# Designing a nanobody against a MiaE-like protein

The target is a tRNA-(MS[2]IO[6]A)-hydroxylase (MiaE)-like protein.

Target sequence: MARWFARRRRPGTQTPRLRSREDAVQATRVDLHELAPSTADYLGQVAQLQLGFFMTLSFAVEHAPNDADRETVAEAAATALRKHQALLAWLRRTSDDPGAVLEPYARTRDEFQAILRTGTWDELLLGVLVARGFLDEFFAQLARGLDGADARDLAAIVAPGPEEDPLVGILHRVIATHPERASTLAMWGRRLLGDTMLVARSALVTESKALPDDARVEPVYTELIANHTRRMDALGLTA

Starting nanobody, numbered sequentially along the chain: DVQLQASGGGSVQAGGSLRLSCVASQNIDSFYFMGWYRQVPGSQRERVALIFLDNLNYAGSVEGRFTISRDNAKNSIYLQMNNLKPEDSAVYYCRALGDDDYWGQGTQVTVSS

The two are predicted to dock like this:
């Protein structure tokens, strides 16, 4: 089992929840330096995740129901590809063997990509919106914990842009046109958030090399979950 | 071979403004990101501002005072520096990451109190 999916949410594990709006703001005070992987492990994981988003969105481009949506999804794919290329250029500057840094994370990329592609076209787009929205922000915040001044510039490459994700417009129209889809999409989004949080947790380092327990990661997740809720609310979907 | 030409430095009194320019020898759309860094002698270069796609990133010490922008038609990025302080004195370098990591020669900014 790939490390991203080595563990489902166990019985008795507390579901991450916002304690209050003050707690959500304070979650950004967690010292990410203690949780960040090496810069090489960071680059390998994030470069492979961005390539996976590109591959999944490229599949969605091919299967788009019309050319307007195809163009929108192609732009989303292009953003993921540009992030991958910038991370790979960074890696080539800092490593003699970029392939060796990337290779350990290829299977996990493929396994997560396979999960994203299990549903219908609209479910695939929602899954990418959920996963990319969460992971781009998570890894941008995690980059602040990396050693070296240049490593922190990686946050600027990975972070979501200030503009609304282009997939939101498509999904809003799909839900408005087919309101019977809302329940299924909401359920899918909640499932994908769970899988996405396992991927994010697997990137964190502990002294024992074991995955951190929920109490250590909960403050990191509080702001990210709030932002996920806002993205789902924008679509009229319950988080 | 990529050339980055930084210009616009100079001497100014505290509270003043300067505008830095960096002209690239090729289309700046071909770079993954571009930005401005600065260095005081004896210190490491520090990030001042970066552009990646539509994402703008600023050092905390300059946020609200400096604005990075680009003009694709002129293959240029700019740094508008307002309300300058003596601690902003440094050599400012333009950077572009593409197939390789490119740096300009730098332009001196001196802010007197």

Every structure and binding outcome described here is a computational prediction, not a measurement.

## The CDR1 and CDR2 loops

The first candidate is D29->I in the binder's CDR1, where the aspartate only grazes target R82. Following this replacement, the complex shows impaired predicted binding, and the starting design remains the parent sequence. The model cannot place the variant reliably, and so faint an original contact does not explain the loss.

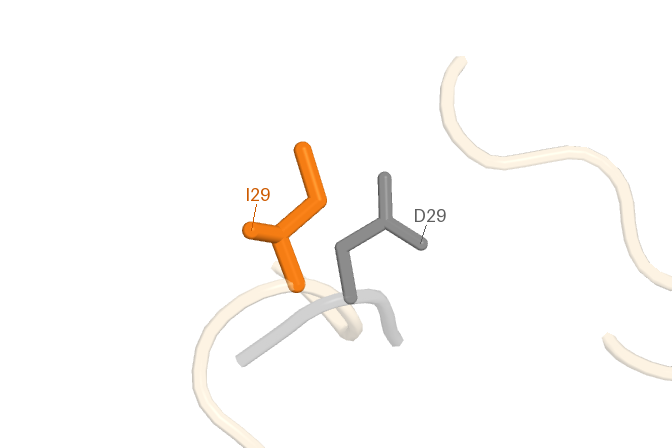
D29->I, with no target residue close enough to draw; close-ups show the old side chain in gray, the new one in orange and target residues in blue. These views use one predicted model apiece and draw its polar contacts as dashes; only those that persist from model to model count as bonds in the text.

Next comes D54->K in CDR2, where the aspartate sits near the like-charged target E163. Binding rises, per the model, and K54 is carried forward. The lysine rests against E163 and forms a salt bridge with it, while binder L50 gains contact with target A156. Turning repulsion into attraction is the likely benefit.

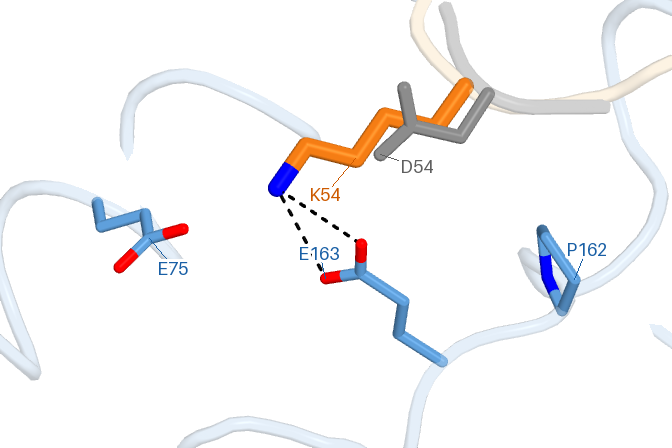
D54->K, with target E75, P162 and E163.

L50->R changes a CDR2 leucine lying against target D153 and A156. The predicted interaction is far weaker than that of the parent sequence, so L50 stays. No dependable binding arrangement emerges. An arginine near an aspartate looks attractive on paper, but this site may lack room for a long, charged side chain.

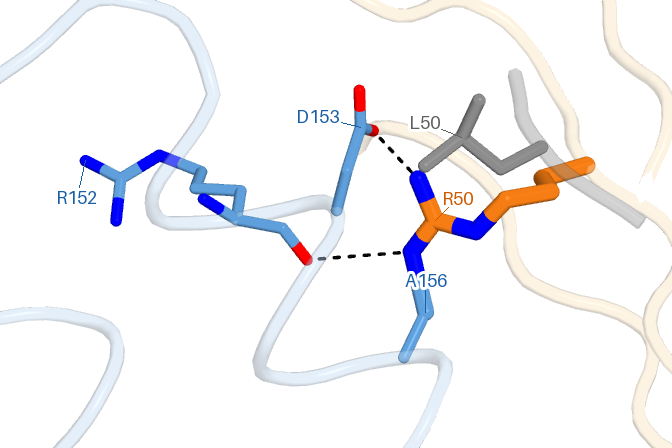
L50->R, with target R152, D153 and A156.

## CDR3 and CDR1 along the target's helices

In CDR3, L97->F replaces a leucine that touches target W90. The complex shows improved predicted binding, and F97 joins the parent sequence. The phenylalanine reaches target A89 and R93 as well as W90. Its broad ring probably covers this patch of helix more fully than leucine does.

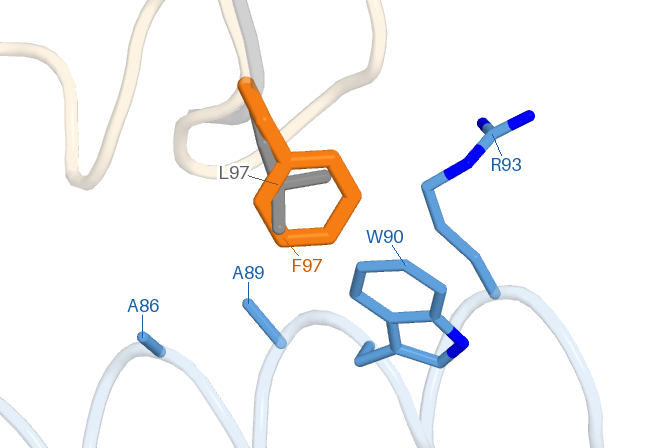
L97->F, with target A86, A89, W90 and R93.

Y32->D replaces a CDR1 tyrosine that lies across target R82, Q85, A86 and A89. Modelled binding drops, and the tyrosine is kept. The aspartate forms a salt bridge with R82 but gives up the rest of that surface. The charge pair apparently cannot repay the loss of the ring's close fit.

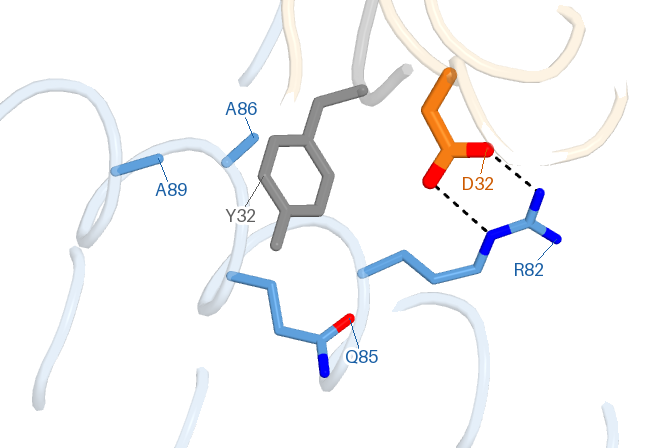
Y32->D, with target R82, Q85, A86 and A89.

R95->Y removes a CDR3 arginine that forms salt bridges with target D150 and D153. The variant's predicted interaction loses a great deal of strength, so the parent sequence stands. The tyrosine merely brushes target R93, and binder Y37 no longer rests against D153. The likely cause is that the acidic pair has lost a positive partner.

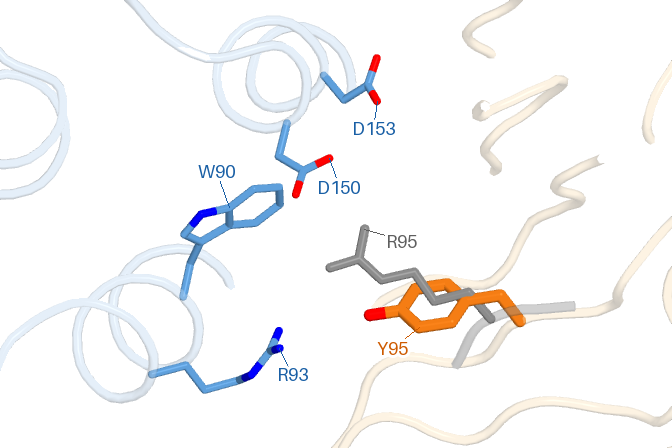
R95->Y, with target W90, R93, D150 and D153.

D29->F puts an aromatic ring at the CDR1 position that lightly touches target R82. Predicted binding is severely impaired, and the candidate is set aside. As with isoleucine, the model finds no trustworthy placement. The contacts offer no clear reason, though a hydrophobic residue here may disturb the loop's shape.

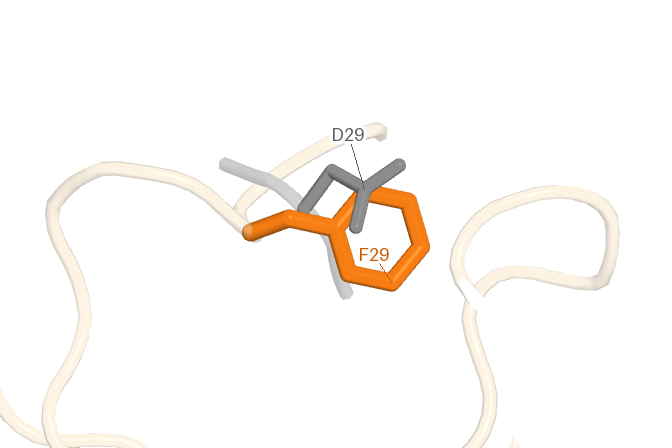
D29->F, with no target residue close enough to draw.

R95->M swaps the arginine that bridges to target D150 and D153 for a long, flexible, neutral side chain. Binding falls sharply in the model, and R95 stays. Methionine makes no lasting contact with the target, and binder Y37 again loses its close fit against D153. Taken with the tyrosine result, this suggests that neither length nor bulk can stand in for the charge.

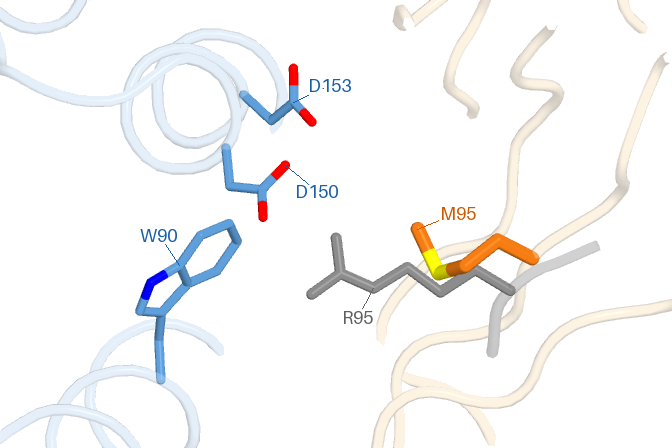
R95->M, with target W90, D150 and D153.

Y32->S trades the ring spanning target R82, Q85, A86 and A89 for a small polar group. The predicted interaction is much weaker than that of the parent sequence, which keeps Y32. Serine touches only A86, and binder R95 loses its salt bridge with target D150. Serine is probably too short to cover the helix, and the effect seems to spread beyond CDR1.

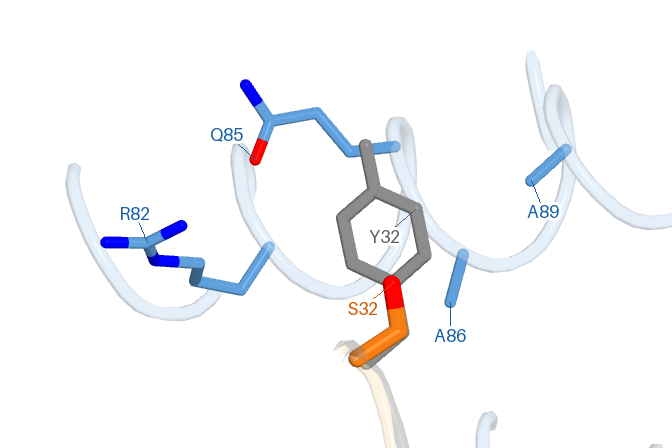
Y32->S, with target R82, Q85, A86 and A89.

Next door, F33->L replaces a phenylalanine resting against target W90 and I157. The complex shows improved predicted binding, so L33 enters the parent sequence. The leucine itself only skims W90, A156 and I157, but the backbones of binder D29 and F31 now hydrogen-bond to target R82. A smaller side chain may let CDR1 settle closer to the helix, so a replacement can help while making less contact of its own.

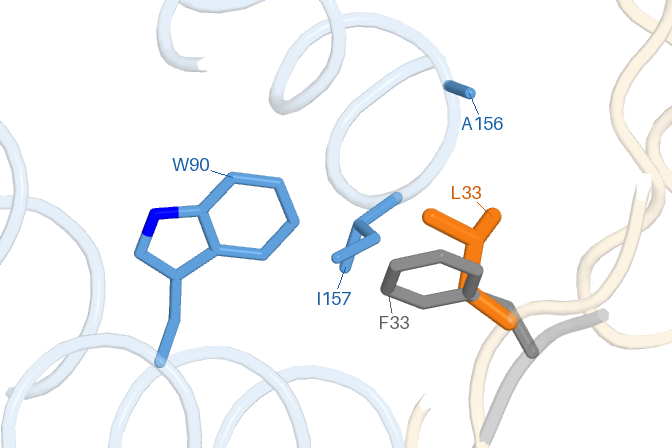
F33->L, with target W90, A156 and I157.

D101->E lengthens a CDR3 acid that forms a salt bridge with target R93. Binding holds steady, per the model, and D101 is retained. Glutamate keeps the bridge and lies against R93, but also approaches the like-charged target D150. The added contact and added repulsion may roughly cancel.

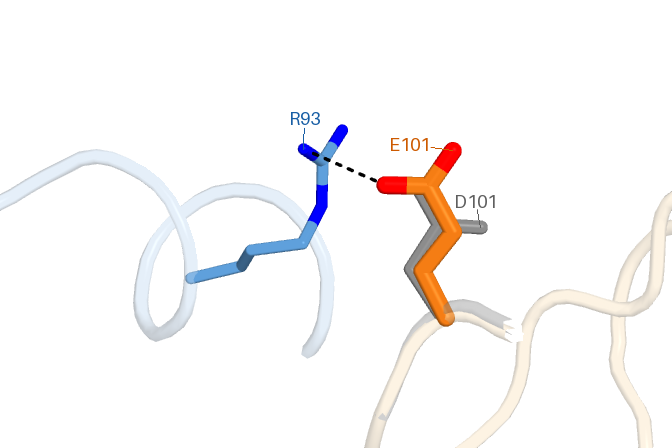
D101->E, with target R93.

## The loops facing target R82 and A159

D29->L alters the CDR1 residue whose backbone now hydrogen-bonds to target R82. The predicted interaction weakens greatly, and the parent sequence is unchanged. Leucine has no stable target contact, binder F31 loses its bond to R82, and binder Y32 slips off R82 and Q85. New contacts from binder L33 to target I157, and from binder N55 to the backbone of target A156, do not compensate. Since isoleucine, phenylalanine and leucine all fare poorly, aspartate may help hold CDR1 in the shape that meets R82.

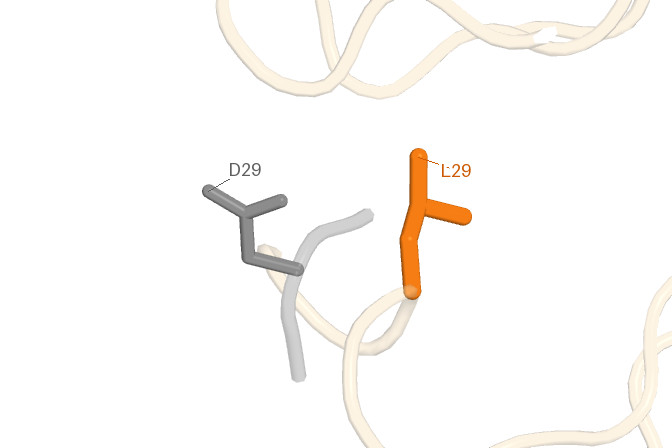
D29->L, with no target residue close enough to draw.

In CDR2, N55->D replaces an asparagine that hydrogen-bonds to the backbone of target A159. Predicted binding is impaired, so N55 stays. The aspartate lies against target G161 and P162 instead, while binder K54 loses its hold on E163 and binder F31 its bond to R82. Asparagine's amide can donate a hydrogen bond to a backbone carbonyl and a charged aspartate cannot, which may explain the shift.

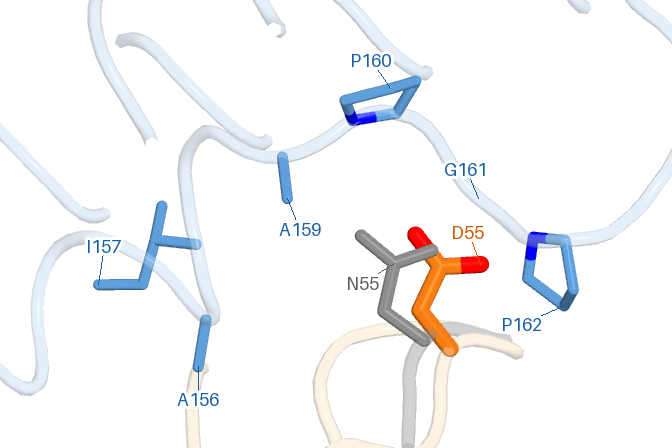
N55->D, with target A156, I157 and the loop from A159 to P162.

Y32->L offers a nonaromatic hydrophobe in place of the tyrosine covering target R82, Q85, A86 and A89. Modelled binding drops, and the replacement is not adopted. Leucine reaches only A86, and the backbone bonds from binder D29 and F31 to R82 disappear. With aspartate and serine also falling short, the position seems to need the reach and flat face of the ring.

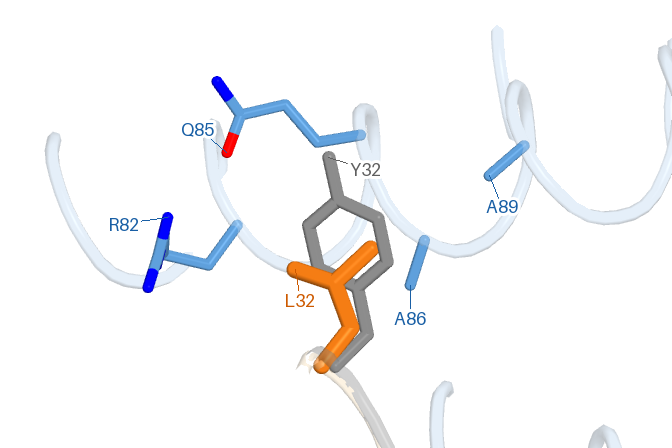
Y32->L, with target R82, Q85, A86 and A89.

## CDR2 and its target neighbors

N55->Y puts a large ring where asparagine bonds to the backbone of target A159. The predicted interaction falls far below that of the parent sequence, which keeps N55. Tyrosine leans on target P160 and E163, but binder F31 and F52 lose their contacts with R82, and the salt bridge from binder R47 to D153 breaks. Like aspartate, tyrosine gives up the A159 bond, and its bulk may also push the binder out of position.

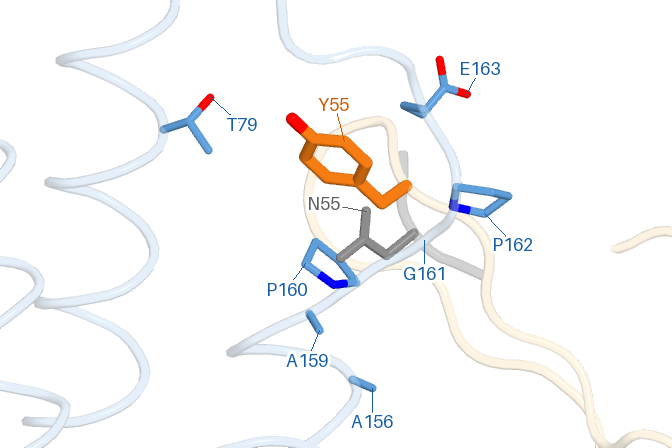
N55->Y, with target T79, A156 and the loop from A159 to E163.

K54->R exchanges the lysine that touches target P162 and pairs with E163 for another basic residue. Predicted binding is essentially unchanged, and K54 remains. Arginine keeps the salt bridge without lysine's snug contact against the loop. The positive charge, which the original aspartate lacked, appears to matter more than the shape carrying it.

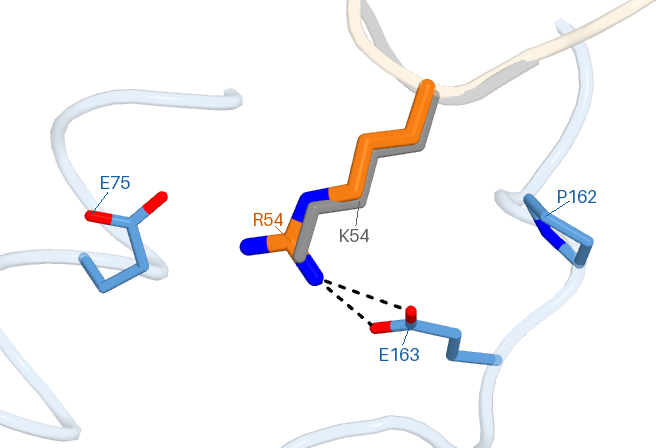
K54->R, with target E75, P162 and E163.

N57->D adds a negative charge to a CDR2 residue resting against target A156. Binding stays about level in the model, so the parent sequence keeps N57. The aspartate still touches A156 and gains a salt bridge with target R144. However, binder R47 now sits near that same positive residue, and binder K54 fits less closely against E163, which may offset the gain.

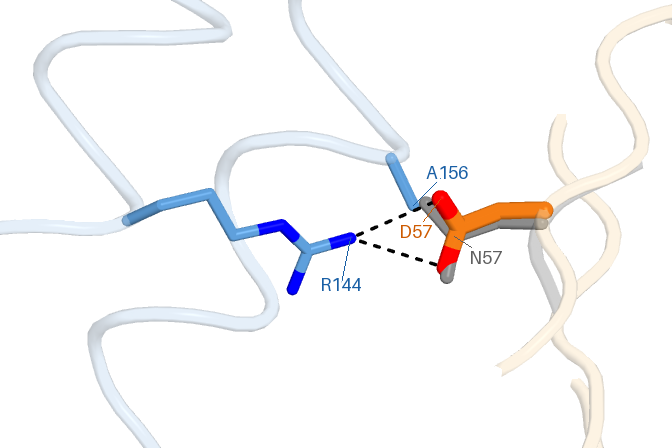
N57->D, with target R144 and A156.

## The interface as a whole

The best design carries F33->L + D54->K + L97->F. It is predicted to bind far better than the starting nanobody, and its interface is modelled with confidence.

Final sequence: DVQLQASGGGSVQAGGSLRLSCVASQNIDSFYLMGWYRQVPGSQRERVALIFLKNLNYAGSVEGRFTISRDNAKNSIYLQMNNLKPEDSAVYYCRAFGDDDYWGQGTQVTVSS

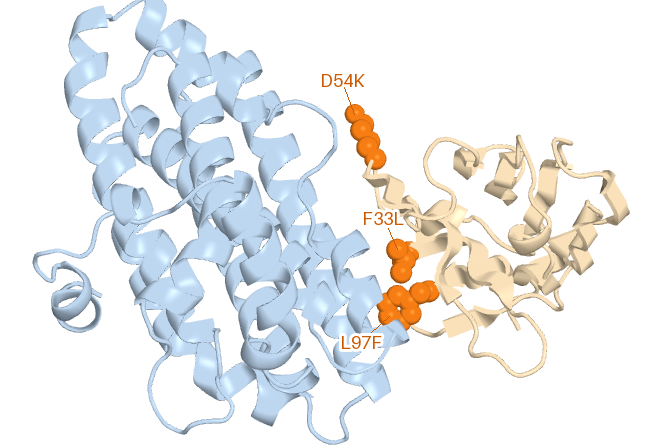
The final complex, with the target in pale blue, the binder in pale orange and the side chains that differ from the start as orange spheres.

Along the target helix from R82 to R93, the predictions favor aromatic rings at binder positions 32 and 97: tyrosine across R82, Q85, A86 and A89, and phenylalanine against A89, W90 and R93. At binder position 33 they prefer the smaller leucine, which together with D29 seems to let the CDR1 backbone bond to target R82.

They also favor complementary charges. Binder R95 pairs with target D150, lysine or arginine at 54 with target E163, and either acid at 101 with target R93. Binder L50 suits the surface of target D153 and A156, and binder N55 supplies a compact hydrogen-bonding partner for the A159 backbone, while position 57 accepts asparagine or aspartate. Binder Y37 and R47 engage target D153, and F52 and L53 lie against the target near R82, though these positions are untested.

The predictions argue against hydrophobic residues at binder position 29, smaller side chains at 32, arginine at 50, an acid at 54, aspartate or tyrosine at 55, and neutral residues at 95.